# Side-chain variants of a minibinder against a carrier domain-containing protein

The starting design was a helical minibinder of 94 residues, modelled with its first two helices against a carrier domain-containing protein. All structures and binding effects described here were computed predictions, not measurements.

Target sequence: MSLSKDELIRYIRSELNIDTVLEGDTELFSTGMLDSVAMVGLISFVEQHAGVRVQPGDVTLENFDSVDAILAYVQSLD

Starting design: NEAEERAIKVFLLFKAGGIVMALKNVSRFSDEQILAKLEDVMKDAKELVEITGNKNAKKLYEIVEKLYKEFKKGNKKEVEKIRKKIEKFMEELQ

Predicted starting complex, target first:
């Protein structure tokens, strides 16, 4: 299974209720756009849709603070 | 469901690990920064309890609430005991 950039953006906009335009490098958590509870939903979505297991030590801003970072992290697990 | 339960577990391990790391490196943070981290974890854990009823989120909330109180008092011995309790919580959660 794979996760596309468009699918991830759609999830964030639709299910996490973000109405702004999201680019691949838009900062999600460091700017306060998404809260820590939204991170739980994001982890669940990533694991189910990409078929990967997110490790607790990997839940960092380096890996999760943008759509591009999340996609690169997920690809590193494939 | 199982996917949600796993995501909650991963998140709680991340938050608990962040507290342990901060307390092991206390010289790198002000007291206010540490208290803010604890408040953030309490807020997140409480919201997860309210939304999901997750028992591990409730357990982490209670441990961190006690840690917050003891840290504010400057009770370093009790803070150290609670840090070890959080480490045990993390081990049991994995």
């Amino acid at each position: 299974m794979s996760l596309s950039k468009d699918e991830l953006i759609r999830y964030i906009r639709s299910e996490l209720n973000i109405d702004t335009v999201l680019e691949g490098d838009t900062e999600l958590f460091s700017t306060g756009m998404l809260d820590s509870v939204a991170m739980v939903g994001l982890i669940s979505f990533v694991e189910q849709h990409a078929g990967v297991r997110v490790q607790p030590g990997d839940v960092t801003l380096e890996n999760f603070d943008s759509v591009d970072a999340i996609l690169a992290y997920v690809q590193s697990l494939d | 469901n199982e996917a949600e339960e796993r995501a909650i577990k991963v998140f709680l391990l991340f938050k608990a690990g962040g507290i342990v790391m901060a307390l092991k490196n206390v010289s790198r943070f002000s007291d206010e920064q540490i208290l803010a981290k604890l408040e953030d974890v309490m807020k997140d854990a409480k919201e997860l309890v309210e939304i999901t009823g997750n028992k591990n989120a409730k357990k982490l909330y209670e441990i961190v609430e006690k840690l917050y109180k003891e840290f504010k008092k400057g009770n370093k011995k009790e803070v150290e005991k609670i840090r070890k309790k959080i480490e045990k919580f993390m081990e049991e959660l994995q």

Binder helix 1 lay across a largely nonpolar surface. Its Ala7 sat against target Val40, Ile43 and Ser44, and its Phe11 covered target Ser36, Met39 and Val40. Binder Val10 and Leu13 met Pro56 of the target, while binder Phe14 reached target Val59. Near the start of the helix, Ala3 touched target Gln48, and Arg6 formed a salt bridge with target Glu47.

From binder helix 2, Asp44 hydrogen-bonded to target Ser36, Leu48 contacted target Val37 and Val40, and Ile51 rested on target Val37. The binder's own Glu47 lay near the like-charged target Asp35. Each candidate was made from, and compared with, the current lead, initially this design.

## Ala7Met

The Ala7Met mutation was predicted to be strongly destabilizing for binding. The methyl group of binder Ala7 had fitted against target Val40, Ile43 and Ser44, and with methionine there, no reliable bound arrangement emerged. The two helices probably approached too closely at this point to admit a longer side chain, even a nonpolar one. Ala7 was retained.

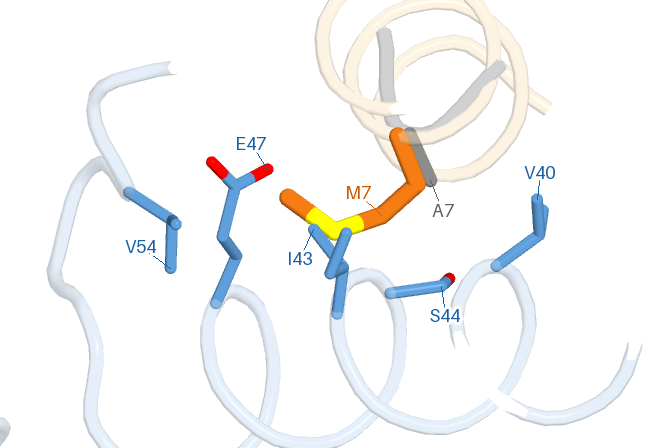
Ala7Met laid onto the earlier design's pose, with the old side chain gray, the new one orange, and target Val40, Ile43, Ser44, Glu47 and Val54 blue. Here and below, any dashes link polar atoms that lie close in one sampled model; some don't hold up in repeat predictions, and the text doesn't count them.

## Arg6Glu + Asp44Ser

Carrying Arg6Glu + Asp44Ser, the binder was expected to bind the target far less readily. Binder Arg6 had paired with target Glu47 and hydrogen-bonded to the backbone of target Val54, while binder Asp44 had bonded to target Ser36. The candidate could not be placed with confidence. Glutamate would face a like charge and could not donate the backbone hydrogen bond, and serine might fall short of target Ser36. The two effects were not separated, and neither mutation was kept.

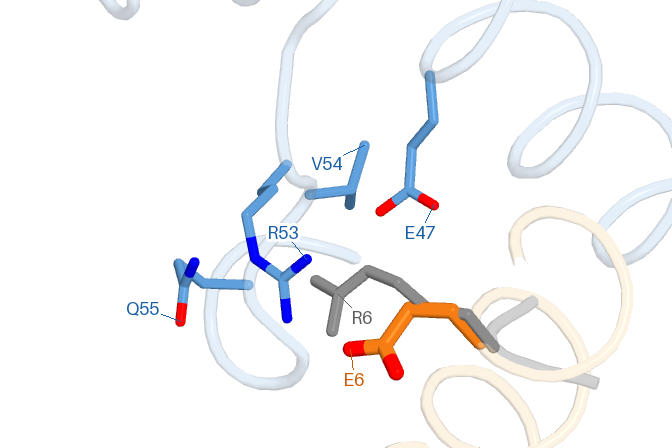
Arg6Glu laid onto the earlier design's pose, beside target Glu47, Arg53, Val54 and Gln55.

## Val10Asp

The binder was altered by Val10Asp, and its modelled grip on the target loosened greatly. Binder Val10, in the middle of helix 1, had rested on the ring of target Pro56, whereas the candidate had no well-defined binding mode. Burying a carboxylate against a nonpolar surface strips away its water without compensation, which plausibly accounted for the loss. Valine stayed.

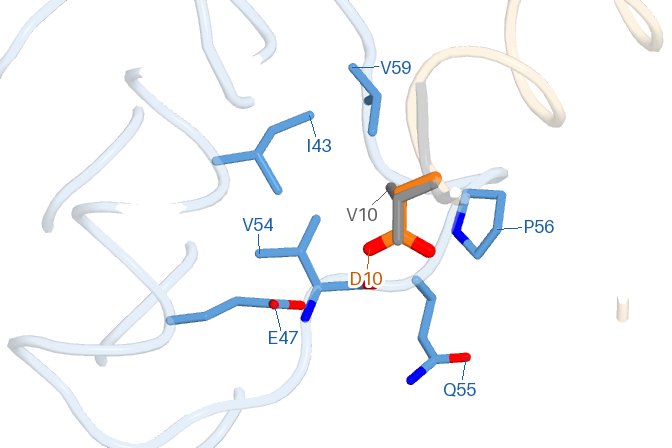
Val10Asp superposed on the earlier design's pose, among target residues including Ile43, Val54, Pro56 and Val59.

## Ala7Tyr + Phe11Leu

The candidate with Ala7Tyr + Phe11Leu was a far weaker predicted binder than the current lead. Both original residues had contacted target Val40, with binder Phe11 also covering target Ser36 and Met39, and the altered complex was too uncertain to assign contacts. Tyrosine probably crowded position 7, as methionine seemed to, while leucine may have covered less of the target than the ring had. The share of each was unknown, and both were discarded.

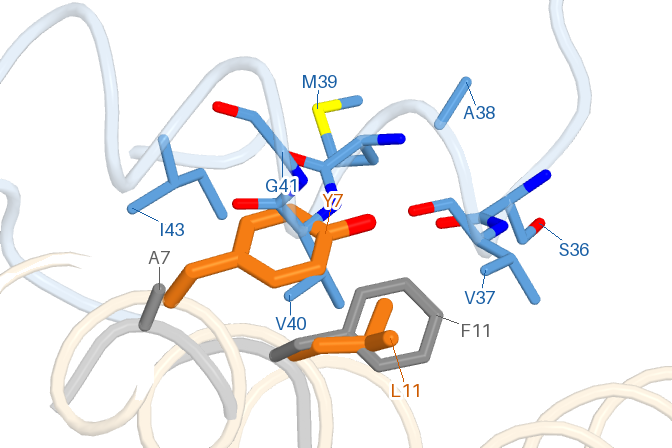
Ala7Tyr + Phe11Leu laid onto the earlier design's pose, near target residues including Ser36, Met39, Val40 and Ile43.

## Ile8Met + Val10Phe

In the Ile8Met + Val10Phe candidate, computed recognition of the target was much poorer. Binder Ile8 had only grazed target Val40, whereas binder Val10 sat directly against target Pro56. No dependable placement was found for the candidate. An oversized ring at position 10 was a reasonable explanation, although a contribution from Met8 could not be excluded. The starting design remained the current lead.

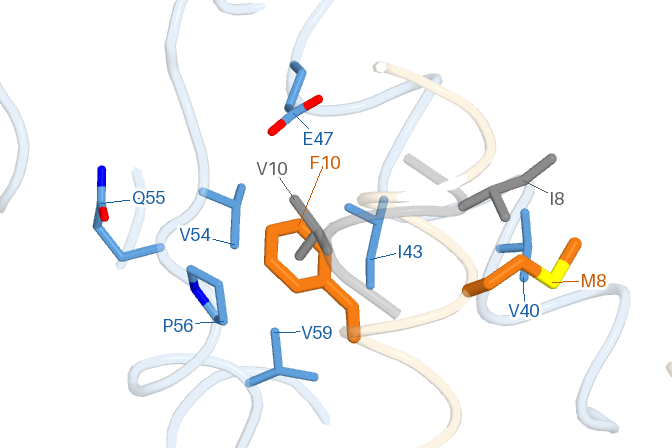
Ile8Met + Val10Phe with target residues including Val40, Ile43, Val54 and Pro56.

## Phe14Met

The Phe14Met mutation was predicted to stabilize binding. Binder residue 14 lay against Val59, in a target loop, both before and after the change, so the contacts alone did not explain the gain. The flexible, unbranched methionine may have adapted to the loop more easily than the rigid ring did in this background. This candidate became the current lead.

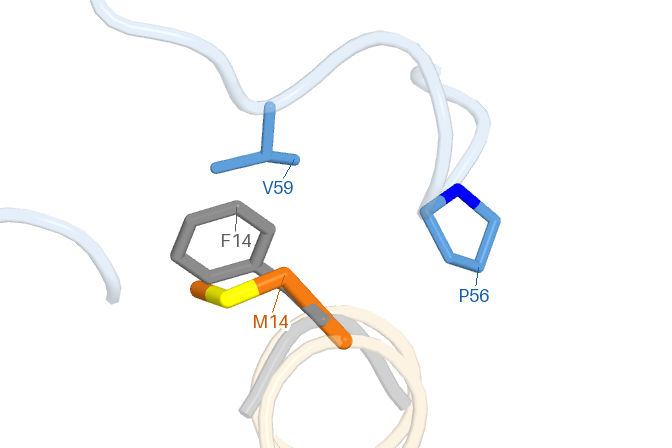
Phe14Met beside target Pro56 and Val59.

## Leu13Ile + Lys85Glu

With Leu13Ile + Lys85Glu, the binder was expected to engage the target more readily. Binder Ile13 contacted target Pro56 just as leucine had, and position 85, on binder helix 4, made no persistent target contact as either lysine or glutamate. Branching nearer the backbone might have improved the fit to the proline, or the charge reversal might have acted indirectly. Neither could be credited alone, and both were carried forward.

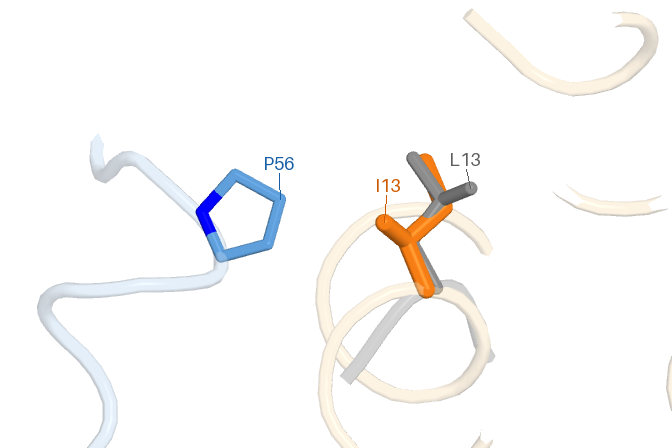
Leu13Ile beside target Pro56.

## Arg6Gln

Introducing Arg6Gln sharply loosened the binder's predicted hold on the target. Binder Arg6 had supplied the salt bridge to target Glu47 and the hydrogen bond to the target Val54 backbone, and without it the binder's position became uncertain. Because glutamine is neutral, the result suggested that losing arginine's charge and reach was damaging even without added repulsion. Arginine was kept, despite its proximity to the positively charged target Arg53.

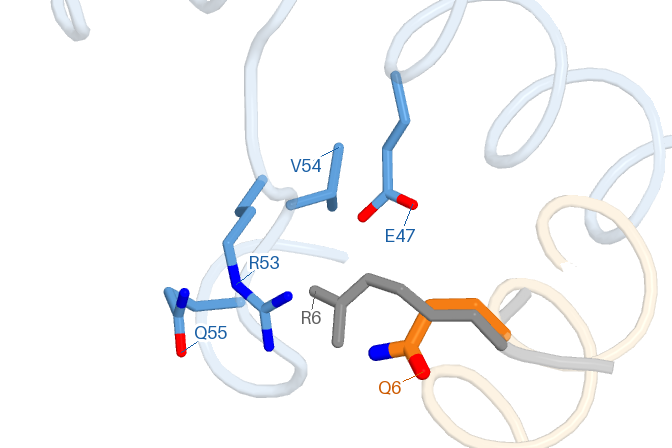
Arg6Gln superposed on the earlier design's pose, with target Glu47, Arg53, Val54 and Gln55.

## Met14Leu

Met14Leu gave a much weaker computed binder than the current lead. In that lead, binder Met14 touched both Pro56 and Val59 of the target. Leucine kept only the Val59 contact, and binder Ile8, which by then rested on target Val40, lost that contact too. The shorter, branched side chain may have spanned the site poorly and shifted the seating of helix 1. Leucine was not adopted.

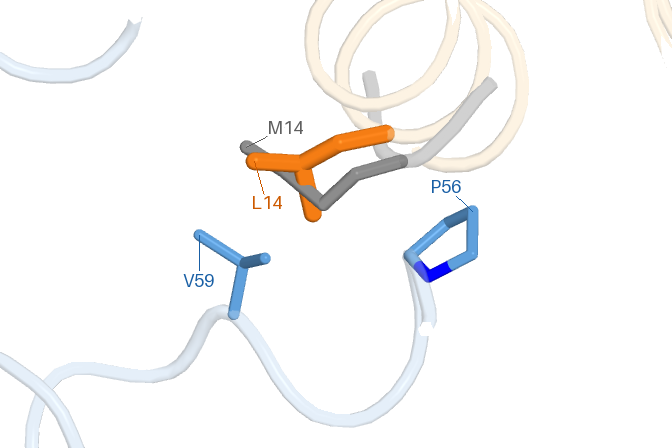
Met14Leu with target Pro56 and Val59.

## Ala7Trp

In the Ala7Trp candidate, predicted recognition of the target was far poorer. The close fit of binder Ala7 against target Val40, Ile43 and Ser44 gave way to a complex with no trustworthy geometry. A bulky indole presumably held the helices apart, consistent with the earlier enlargements at this position. The current lead was unchanged.

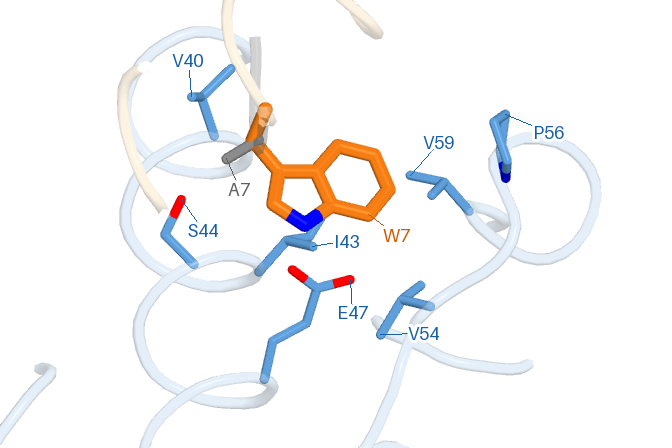
Ala7Trp among target residues including Val40, Ile43, Ser44 and Glu47.

## Ala7Met in the updated background

Applied to the lead containing Ile13, Met14 and Glu85, Ala7Met was again predicted to destabilize binding severely. Binder Ala7 still met target Val40, Ile43 and Ser44 in that lead, and methionine once more left no convincing bound structure. The mutations gained elsewhere had apparently created no extra room here, and alanine was retained.

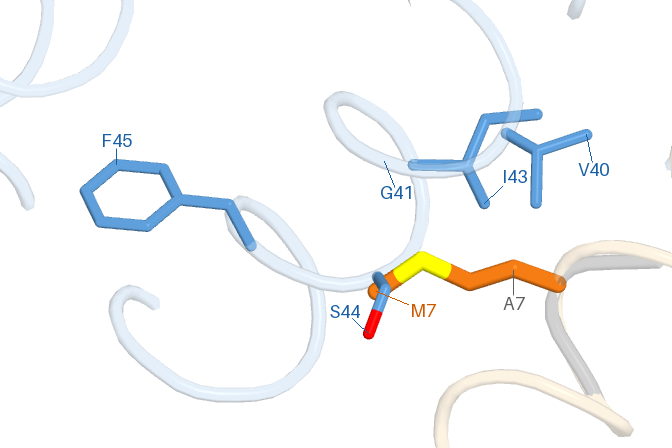
Ala7Met laid onto the earlier design's pose, with target Val40, Gly41, Ile43, Ser44 and Phe45.

## Ala3Glu

Bearing Ala3Glu, the binder was expected to associate with the target much less readily. Binder residue 3 touched target Gln48 as either alanine or glutamate, so the contacts did not account for the large loss. One possibility was that the new negative charge sat unfavorably near target Glu47 or competed with it for binder Arg6. The mutation was dropped.

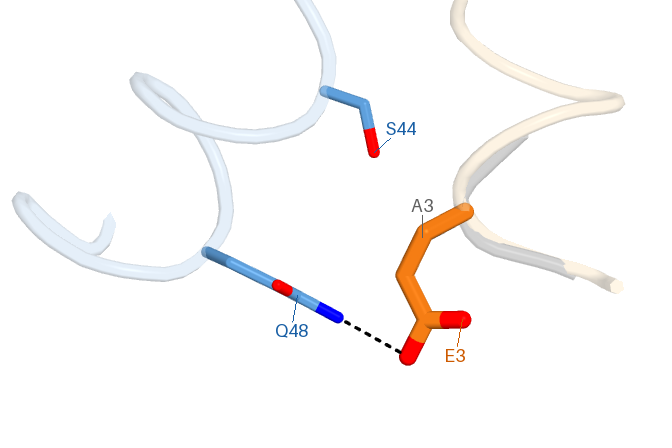
Ala3Glu beside target Ser44 and Gln48.

## Ile13Tyr

The binder was altered by Ile13Tyr, which loosened its modelled grip, though less drastically than the preceding mutation. Binder Tyr13 preserved the contact with target Pro56, but binder Ile8 no longer rested on target Val40. Accommodating the larger ring may have tilted helix 1 and disturbed packing farther along it. Ile13 stayed in the current lead.

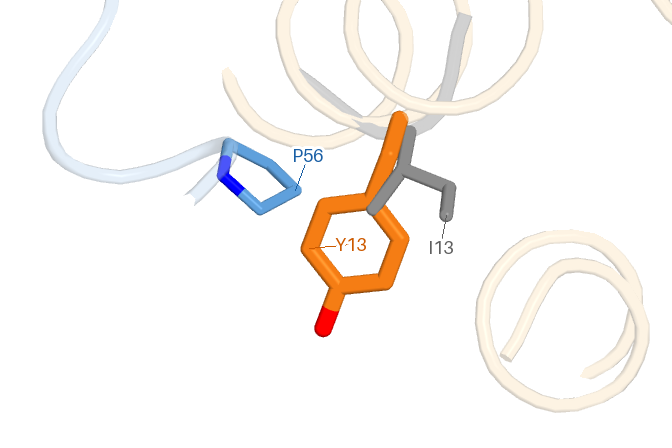
Ile13Tyr with target Pro56.

## Arg6Trp

The Arg6Trp candidate was predicted to bind far more weakly than the current lead. Arginine had engaged target Glu47, Arg53 and the Val54 backbone, whereas the tryptophan-bearing binder could not be positioned reliably. Tryptophan offers ample surface but cannot form a salt bridge. Together with the glutamate and glutamine candidates, this pointed to a need for a long, positively charged hydrogen-bond donor, and binder Arg6 was kept.

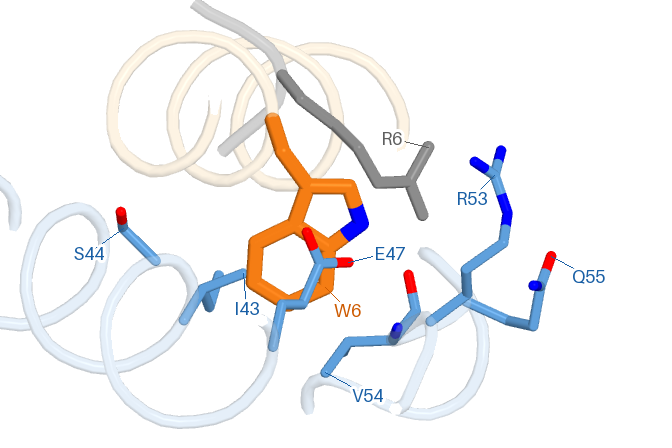
Arg6Trp laid onto the earlier design's pose, near target residues including Glu47, Arg53 and Val54.

## Met14Phe + Ile51Lys

In the Met14Phe + Ile51Lys candidate, computed recognition of the target was better. Binder Phe14 maintained methionine's contacts with target Pro56 and Val59 and also reached target Thr60. On helix 2, Lys51 lay against target Val37 as isoleucine had, while binder Glu47 lost its contact with that valine.

Lysine can pack through its methylene groups while leaving its charge exposed, which might suit this acidic target. Phenylalanine had earlier fared worse than methionine at position 14, so the gain could have come from Lys51, from a better fit of the ring in the changed background, or from both. The two mutations entered the current lead together.

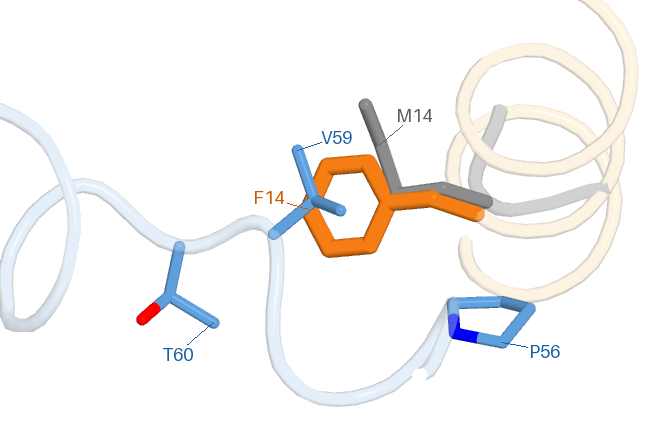
Met14Phe beside target Pro56, Val59 and Thr60.

## Leu48Ile

The Leu48Ile mutation was predicted to be stabilizing for binding. Binder Leu48 had touched target Val37 and Val40, whereas isoleucine touched only Val40, so the contacts offered no direct explanation. The differently branched isomer may have let helix 2 settle more comfortably against the target. The mutation was retained.

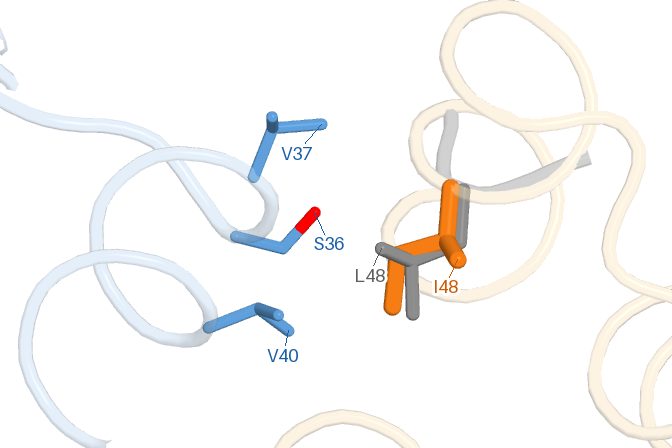
Leu48Ile with target Ser36, Val37 and Val40.

## Leu13Ile + Leu48Ile + Ile51Lys + Lys85Glu

The Leu48Ile candidate was the best design overall, with a confidently modelled interface and far better predicted binding than the starting design. Its net mutations were Leu13Ile + Leu48Ile + Ile51Lys + Lys85Glu, position 14 having returned to phenylalanine.

Final design: NEAEERAIKVFLIFKAGGIVMALKNVSRFSDEQILAKLEDVMKDAKEIVEKTGNKNAKKLYEIVEKLYKEFKKGNKKEVEKIRKEIEKFMEELQ

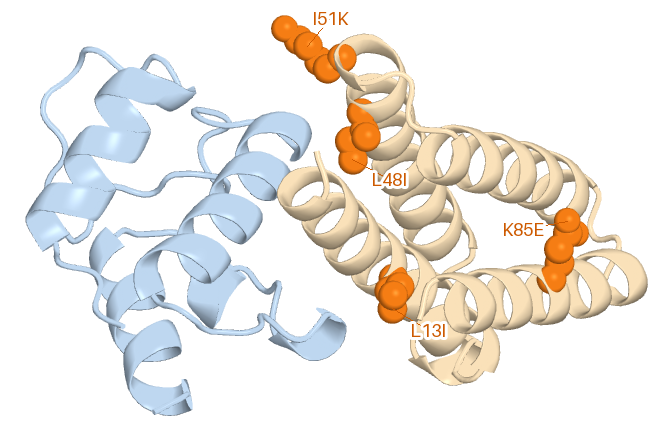
The whole final complex, with the target pale blue, the binder pale orange and the side chains that differ from the starting design as orange spheres.

## What the predictions favored for this target

The predictions favored a closely fitted binder helix 1, with Arg6 engaging target Glu47 and the Val54 backbone, and a small Ala7 against target Val40, Ile43 and Ser44. A compact nonpolar residue suited position 10, where valine finally contacted target Ile43, Val54 and Pro56. Binder Ile8 and Phe11 completed the packing around target Val40, although neither was varied alone. At position 13, isoleucine was preferred to tyrosine against target Pro56. Methionine or phenylalanine served at position 14, depending on the accompanying residues.

On binder helix 2, the favored design placed the polar Asp44 and Glu47 in hydrogen bonds with target Ser36, Ile48 against target Val40, and Lys51 along target Val37. Of these, only the preference for isoleucine over leucine at position 48 was isolated.

The predictions argued against enlarging binder Ala7, removing the positive charge of Arg6, placing an acidic residue at position 3 or 10, and using tyrosine at 13 or leucine at 14. A ring at position 10 was also suspect. Across the nonpolar surface, they favored side chains of matching shape over added bulk.